Side-chain replacements in an antibody Fv directed at a Nocardia TetR family protein

The target was a TetR family transcriptional regulator C-terminal domain-containing protein from Nocardia, with the sequence: MRERYRIGVEGFSASLRDMRDAGRLPAHVDPAAAAVTLFALADGLQSRWLIDPSFDMTAQLERYRGNLIR

The starting antibody Fv, its residues labelled VH or VL and numbered sequentially along each chain, was: VH: EVQLQQSGAELVRPGASVKLSCKASGYTFTGYYMHWVKQTPVHGLEWIGAINPYDGYTVYNQKFKGKATLTADISSTTAYMELRSLTSEDSAVYFCISFDDDGDREYWGQGTTLTVSS VL: DIVMTQSPSSLAVSAGEKVTLSCKSSQSLFLSFFDINALAWYQQKPGLSPTLLIYWASTRASGVPDRFTGSGSGTDFTLTITSVQAEDLAVYYCKQEQGRSTFGGGTKLEIK

Predicted starting complex, target first:
Amino acid sequence: MRERYRIGVEGFSASLRDMRDAGRLPAHVDPAAAAVTLFALADGLQSRWLIDPSFDMTAQLERYRGNLIR
Amino acid sequence: EVQLQQSGAELVRPGASVKLSCKASGYTFTGYYMHWVKQTPVHGLEWIGAINPYDGYTVYNQKFKGKATLTADISSTTAYMELRSLTSEDSAVYFCISFDDDGDREYWGQGTTLTVSS
Amino acid sequence: DIVMTQSPSSLAVSAGEKVTLSCKSSQSLFLSFFDINALAWYQQKPGLSPTLLIYWASTRASGVPDRFTGSGSGTDFTLTITSVQAEDLAVYYCKQEQGRSTFGGGTKLEIK
């Protein structure tokens, strides 16, 4: 695993833990798992973008991120 | 339609405990945290804490640790707040709050008035 | 704890006037991973439960009239009510949602 991914995953996981402690996550969201999932989604979307650059990977990531807090 | 139906007004003596209830319907009870808020004329709105009904995880405002205990009963879709060692400073209106399944709206119960009097 | 300071504590205006309410936090409410400010505004009319007006500093909750506008970022936030109406008589609260939530002290709005 590249060090930049590890730092990003931990940073997002920490932010999600803050939202959990605010009661702003959906009840089933685990902060560590959600952070890993977001970064895996970003990797997968980038691979699709390389095949089809018309694919809007930003919209997909923003949708997933937006569903993680209230 | 989302509804949060709170238990009725309480008149209690200092030193007693009380358990307030919040019956939820119209959404997935285990899908969202249930929040509790205290309202007094002096302090306005104060967040007490929240409970995750899915796994029982709780978070509290430090001011209310030791005063409030949050629980939830999945089978009855009811959240509870127990307030212990009551004093006149606990006299307030207490609200429960949750969210709908779409996440675009926030629902407040009607409030429960607690009066602590000698 | 993040301290939320609202001003003014109260005001009275005539119907049709523009009102600007201030909310300031003791630390930044910007959540960089979500690109939002974790600030909400609530309206409480006399005798009723509070209702959500604005979340993420500037997004109107469902059913909230266009005359209510939230703005600001970081530590300084504003609720603007254009063309105030009689039914806007209420106490307005801000709340931070970055961590364990805290409310401002509220602003009481009266209509003359």

All structures and binding effects described here came from computation, and none was measured.

The first candidate combined VH T30F, VH G103Y and VL E97K. VH Thr30 had grazed target Ala27, the backbone of VH Gly103 had hydrogen-bonded to target Arg70, and VL Glu97 had lain against target Arg24 in a salt bridge. With these replacements, the complex was predicted to form far less readily, so the starting design remained the template, the best design so far. No reliable binding geometry emerged. A lysine facing Arg24 would turn attraction into repulsion, although either new aromatic ring might also have interfered.

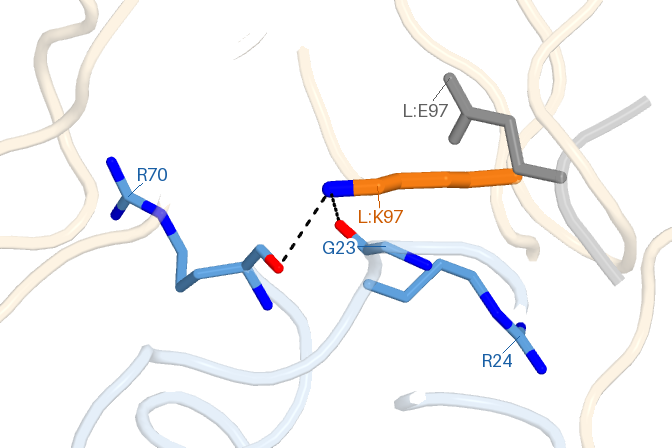
VL E97K near target Gly23, Arg24 and Arg70, with the old side chain gray, the new one orange and target residues blue. The close-ups each come from a single predicted structure, whose polar contacts are dashed; the text counts only contacts that most of the models share.

The second candidate carried VL F34Q and VL R100Y. VL Phe34, in CDR-L1, had nestled among target Phe12, Leu16, Met19, Arg65 and Ile69, while VL Arg100 had only brushed target Asp21. Benchmarked against the template, the variant ranked far lower for predicted binding and could not be placed with confidence. A polar amide was probably a poor substitute for the ring on this largely hydrophobic helical surface, though the two replacements were not tested apart.

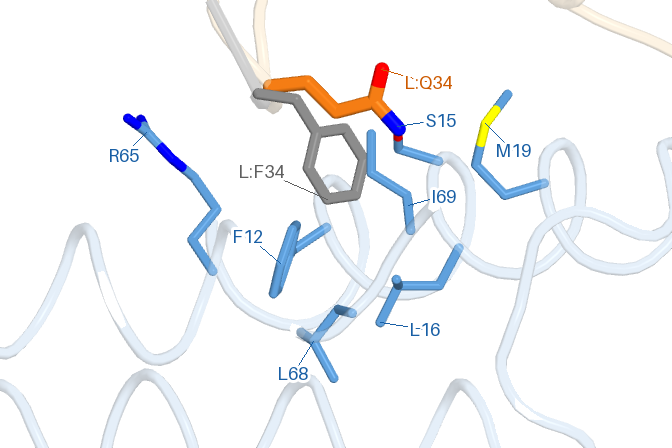
VL F34Q laid onto the template's pose, near target Phe12, Leu16, Met19, Arg65 and Ile69.

The next replacement was VH N52H, in CDR-H2, where the asparagine had rested on target Ala27 and hydrogen-bonded to its backbone. The binder bearing it fell far short of the template in predicted binding, and its position on the target was uncertain. Histidine can also form hydrogen bonds, but its larger, rigid ring presumably could not meet the target loop at the same distance and angle.

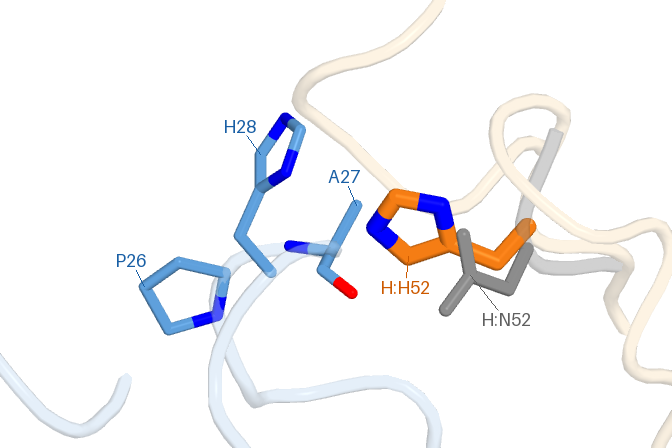
VH N52H laid onto the template's pose, beside target Pro26, Ala27 and His28.

VH F99Q altered a CDR-H3 phenylalanine that had leaned against target Arg24. This replacement made predicted binding stronger, and the candidate became the template. The glutamine hydrogen-bonded to Arg24, suggesting that a polar partner suited the guanidinium group better than the ring had. Elsewhere, VH Glu106 gained a salt bridge with target Arg70, VH Tyr54 reached target Ala27 and VL Phe34 reached target Ser15, while VL Ile36 left target Ile69.

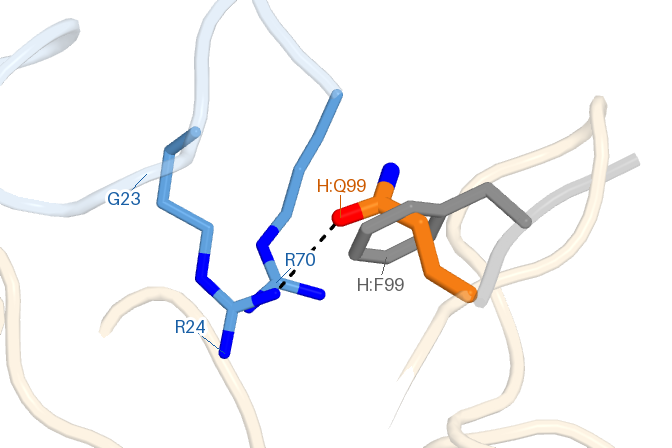
VH F99Q with target Gly23, Arg24 and Arg70.

VH Y54R, VH G103L and VL Q98R were then made together. VH Tyr54 had covered target Ala27 and His28, VH Gly103 had its backbone bond to target Arg70, and VL Gln98 had scarcely reached target Asp18. Computed binding strength seemed about level with that of the template, which was kept. VH Arg54 preserved the tyrosine's contacts, VL Arg98 formed a salt bridge with Asp18, and VL Tyr42 gained a hydrogen bond to target Arg24. However, Arg70 lost its links to VH position 103, VH Glu106 and VL Tyr55, and VH Tyr57 lost its bond to target Asp21. Gains and losses may have cancelled.

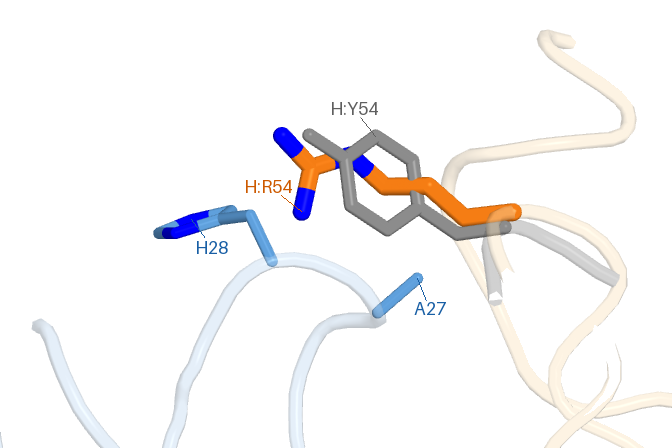
VH Y54R with target Ala27 and His28.

Another candidate joined VH H35L, VL F33D and VL Q98R. VH His35 had hydrogen-bonded to the backbone of target Gly23, VL Phe33 had lain across target Gly11, Phe12 and Ser15, and VL Gln98 had skimmed target Asp18. When modelled, the combination appeared to enhance binding, and all three replacements entered the template. VL Asp33 stayed against Phe12 and Ser15 and added a hydrogen bond to the serine, while VL Arg98 lay along Asp18 in a salt bridge. VH Leu35 gave up the histidine's bond, but VH Tyr33 gained contact with target Arg20 and Leu25. The new polar pairs plausibly outweighed the losses, which included the salt bridge to target Arg70, though no single replacement could be credited.

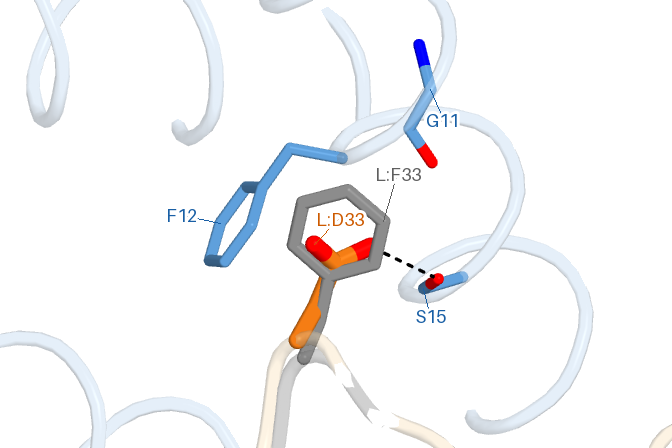
VL F33D with target Gly11, Phe12 and Ser15.

VH D100Q and VL S101R changed residues that had made only glancing contact, with target Arg70 and Ala22 respectively. Once the binder underwent both, its complex was expected to form far less readily. The model gave no dependable arrangement, and the slight original contacts did not explain the loss. The arginine may have been too bulky, or the added positive charge unwelcome near the target's arginines.

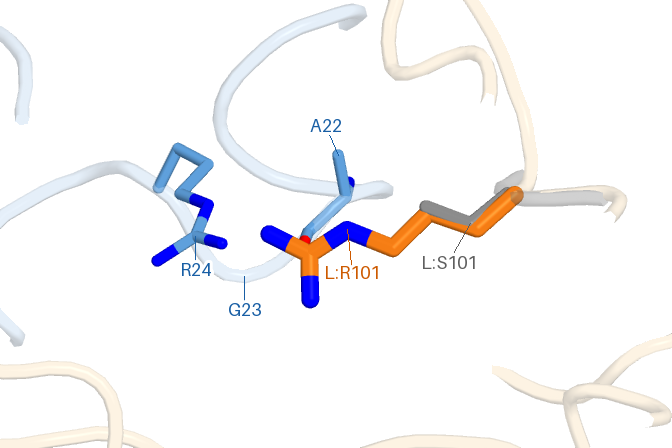
VL S101R laid onto the template's pose, near target Ala22, Gly23 and Arg24.

VL E97G and VL G99A both fell in CDR-L3. The glutamate had paired with target Arg24, and the glycine had shared a backbone-to-backbone hydrogen bond with target Asp18. Set against the template, this variant ranked far lower for computed binding, with no well-defined placement. Removal of the salt bridge was a likely cause, although the added methyl group could also have disturbed a loop shape that depended on glycine.

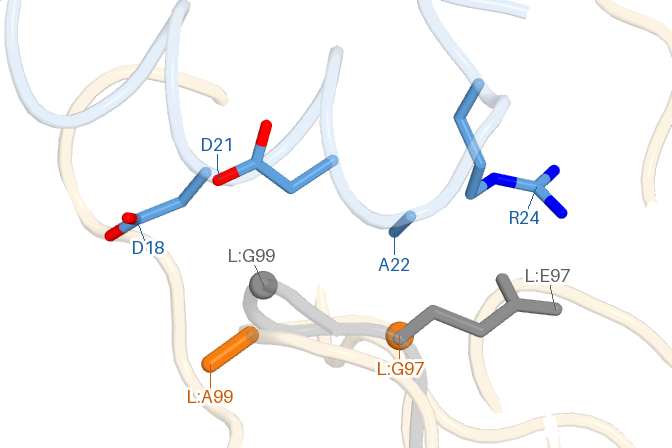
VL E97G and G99A with target Asp18, Asp21, Ala22 and Arg24.

The ninth candidate carried VH Y32N, VH Y33F and VL E97K. In CDR-H1, VH Tyr32 had touched target Arg70 and VH Tyr33 had spanned target Arg20, Gly23 and Leu25, while VL Glu97 had held target Arg24. The binder bearing these replacements was predicted to underperform the template by a wide margin, and no trustworthy complex was obtained. Every candidate lacking VL Glu97 had now fared very poorly, which pointed to its salt bridge, although it was never replaced alone.

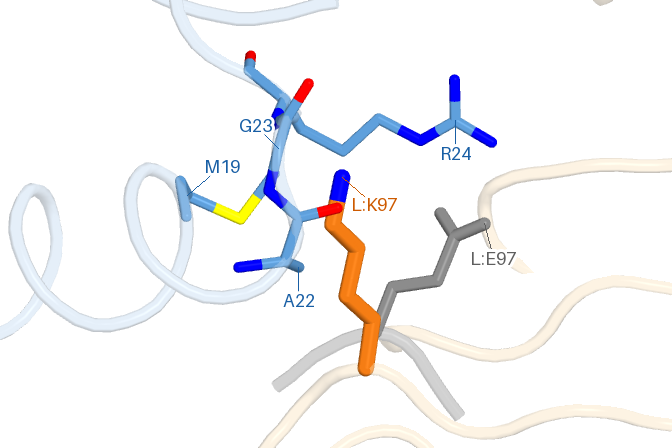
VL E97K laid onto the template's pose, near target Met19, Ala22, Gly23 and Arg24.

VL R98P replaced the arginine that had lain against target Asp18 and paired with its charge. It made predicted binding much weaker and left the binding geometry unresolved. Proline could not supply the salt bridge, and its constrained backbone may also have displaced neighboring VL Gly99, the other partner of Asp18.

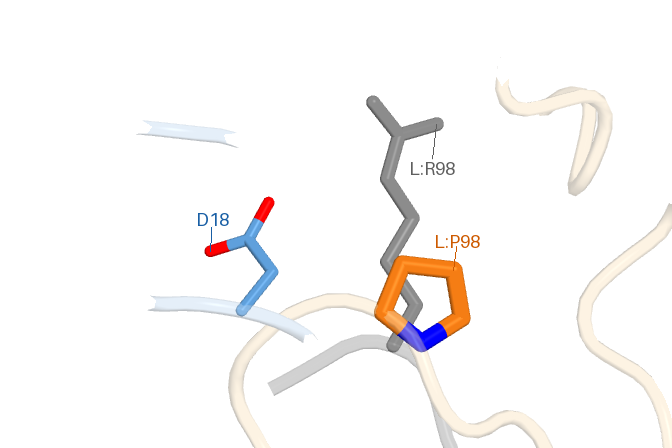
VL R98P with target Asp18.

VL S101T added a methyl group to a CDR-L3 serine that had just reached target Ala22. Modelled binding strength seemed lower than for the template. The threonine met Ala22 just as lightly, but VL Arg98 no longer fitted closely against target Asp18, and VL Gly99 lost its backbone bond to that residue. The branched side chain had probably nudged the loop, suggesting little room for anything larger than serine.

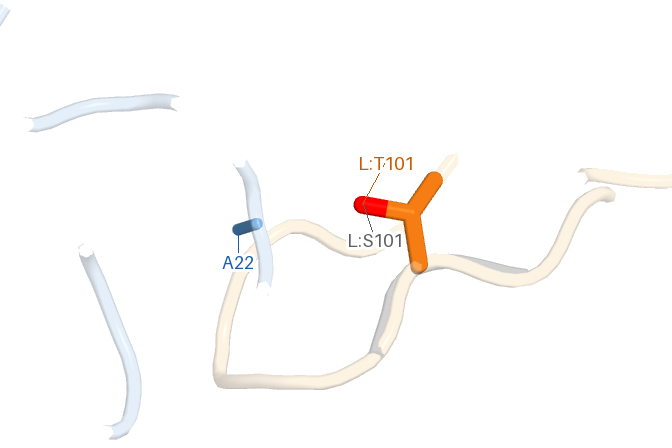
VL S101T with target Ala22.

The following candidate paired VH V59Y with VL S101L. The valine, in CDR-H2, had sat against target Asp21, and the serine had bordered target Ala22. As modelled, the pair appeared to impair binding severely, and no convincing pose was found. Either enlargement could have crowded this end of the target helix, and the result agreed with the earlier setbacks for larger residues at VL position 101.

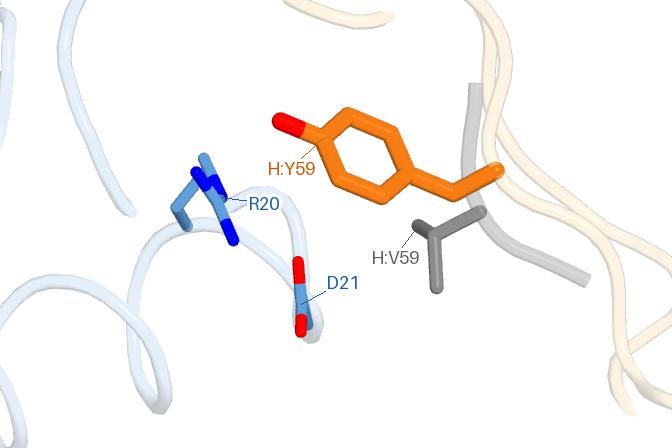
VH V59Y laid onto the template's pose, beside target Arg20 and Asp21.

VH G31V, VH Y33W and VL D33N came next. VH Gly31 had made a backbone hydrogen bond with target Ala27, VH Tyr33 had covered target Arg20, Gly23 and Leu25, and VL Asp33 had engaged target Phe12, Ser15 and Arg65. With all three replaced, the complex was predicted to form less readily. The valine and asparagine kept their predecessors' hydrogen bonds, although the asparagine fitted less closely against Ser15. The tryptophan traded Leu25 for Ala27, and VH Tyr57 lost its hydrogen bonds to target Arg20 and Asp21. The larger ring may have unsettled that tyrosine, but its effect was not isolated.

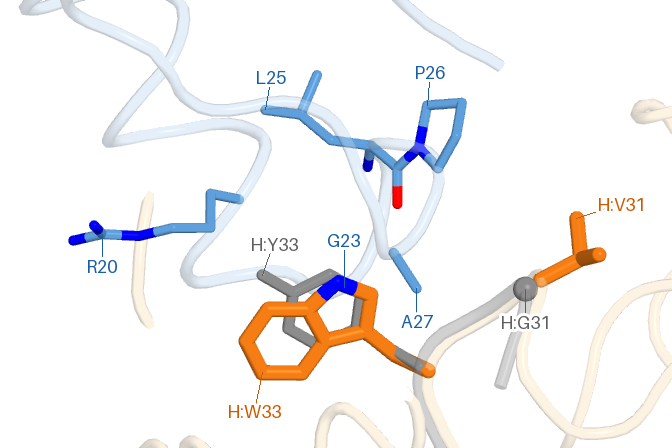
VH Y33W and G31V with target Arg20, Gly23, Leu25, Pro26 and Ala27.

VL R100T shortened a CDR-L3 side chain that had been in marginal contact with target Asp21. Compared with the template, the variant ranked about equally for predicted binding, and it was not carried forward. The threonine remained at the fringe of Asp21, and framework residue VH Trp47 gained contact with target Ala22. Despite the nearby negative charge, the arginine had apparently contributed little.

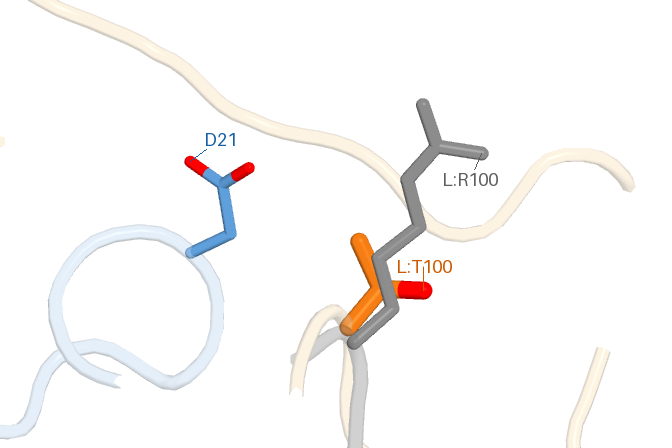
VL R100T with target Asp21.

A further candidate combined VH G31S, VH Y33V and VL D33F. The glycine had bonded to the backbone of target Ala27, the tyrosine had stretched over target Arg20, Gly23 and Leu25, and the aspartate had touched target Phe12 and hydrogen-bonded to target Ser15 and Arg65. The binder bearing this set underperformed the template in computed binding. VH Ser31 kept the backbone bond, VH Val33 touched only target Arg20 and Asp21, and VL Phe33 met target Phe12, Leu38 and Leu61 but made neither of the aspartate's bonds. VH Tyr57 again lost both hydrogen bonds. Because this accompanied both a larger and a smaller residue at VH position 33, tyrosine there may have helped to position VH Tyr57.

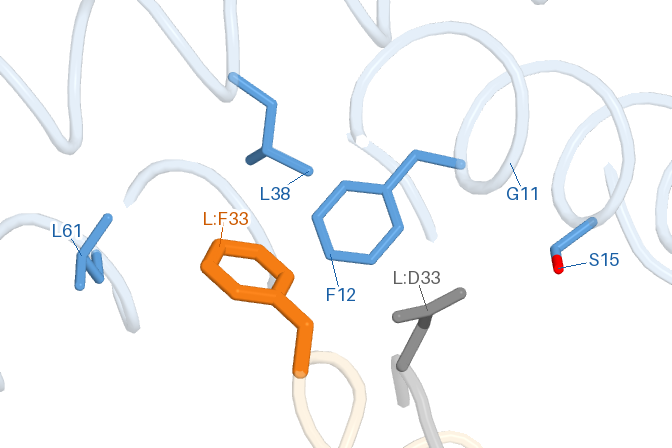
VL D33F with target Gly11, Phe12, Ser15, Leu38 and Leu61.

VH Y57I and VL F34L exchanged two aromatic side chains for aliphatic ones. VH Tyr57 had hydrogen-bonded to target Arg20 and Asp21, and VL Phe34 had sat among target Phe12, Ser15, Leu16, Arg65 and Ile69. Together the replacements made predicted binding far weaker. The isoleucine found no lasting contact with the target, and the leucine gained target Met19 but lost Leu16 and Arg65. VH Tyr33 also slipped off target Gly23 and Leu25. The missing hydroxyl group and poorer filling of the hydrophobic patch could both have contributed.

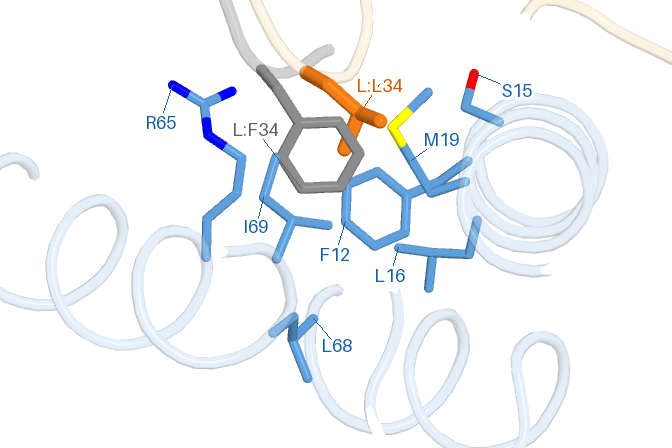
VL F34L with target Phe12, Ser15, Leu16, Met19, Arg65 and Ile69.

VH Y54R was then paired with VL L31I. The tyrosine had rested on target His28, and the CDR-L1 leucine on target Met19. In the model, this pair appeared to enhance binding, and it became the template. VH Arg54 reached target Ala27 as well as His28, VL Ile31 stayed on Met19, and VL Phe34 regained a contact with Met19 that had been lost in the sixth candidate. The flexible arginine may have followed the target loop more closely while the isoleucine adjusted the fit of CDR-L1. Their shares could not be separated, and VH Y54R had earlier been part of a neutral combination.

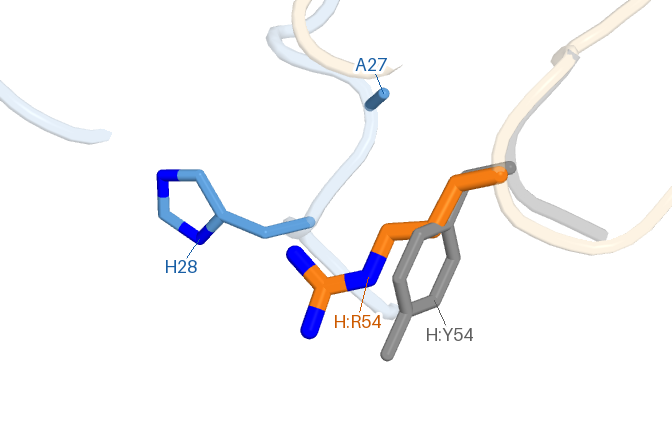
VH Y54R with target Ala27 and His28.

That candidate was the best overall, with a confidently modelled interface and predicted binding far better than at the start. It carried VH H35L, Y54R and F99Q together with VL L31I, F33D and Q98R, giving the sequence: VH: EVQLQQSGAELVRPGASVKLSCKASGYTFTGYYMLWVKQTPVHGLEWIGAINPRDGYTVYNQKFKGKATLTADISSTTAYMELRSLTSEDSAVYFCISQDDDGDREYWGQGTTLTVSS VL: DIVMTQSPSSLAVSAGEKVTLSCKSSQSLFISDFDINALAWYQQKPGLSPTLLIYWASTRASGVPDRFTGSGSGTDFTLTITSVQAEDLAVYYCKQERGRSTFGGGTKLEIK

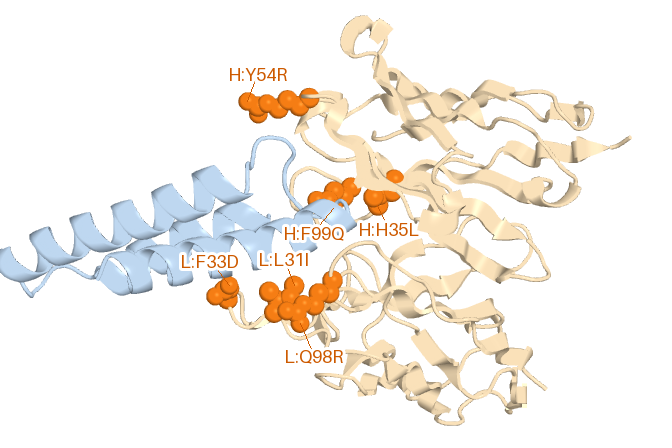
The whole final complex, with the target pale blue, the binder pale orange and the side chains that differ from the start as orange spheres.

Taken together, the predictions favored a binder that surrounded target Arg24 with acidic and polar partners: VL Glu97 and VH Glu106 for salt bridges, and VH Gln99 and VL Tyr42 for hydrogen bonds. Target Asp18 was best met by VL Arg98 and the backbone of VL Gly99. The hydrophobic patch of target Phe12, Leu16, Met19 and Ile69 suited an aromatic VL Phe34 and an aliphatic VL Ile31, with VL Asp33 bonding to target Ser15 at its edge. Tyrosines were preferred at VH positions 33 and 57, along the target stretch from Arg20 to Leu25, while the loop at target Ala27 called for the small amide of VH Asn52 and accommodated a long VH Arg54. The predictions disfavored histidine at VH position 52, proline at VL position 98 and enlargement of VL Ser101. On the less direct evidence of combined replacements, they also argued against removing or reversing the charge of VL Glu97 and against replacing the rings of VL Phe34, VH Tyr33 and VH Tyr57.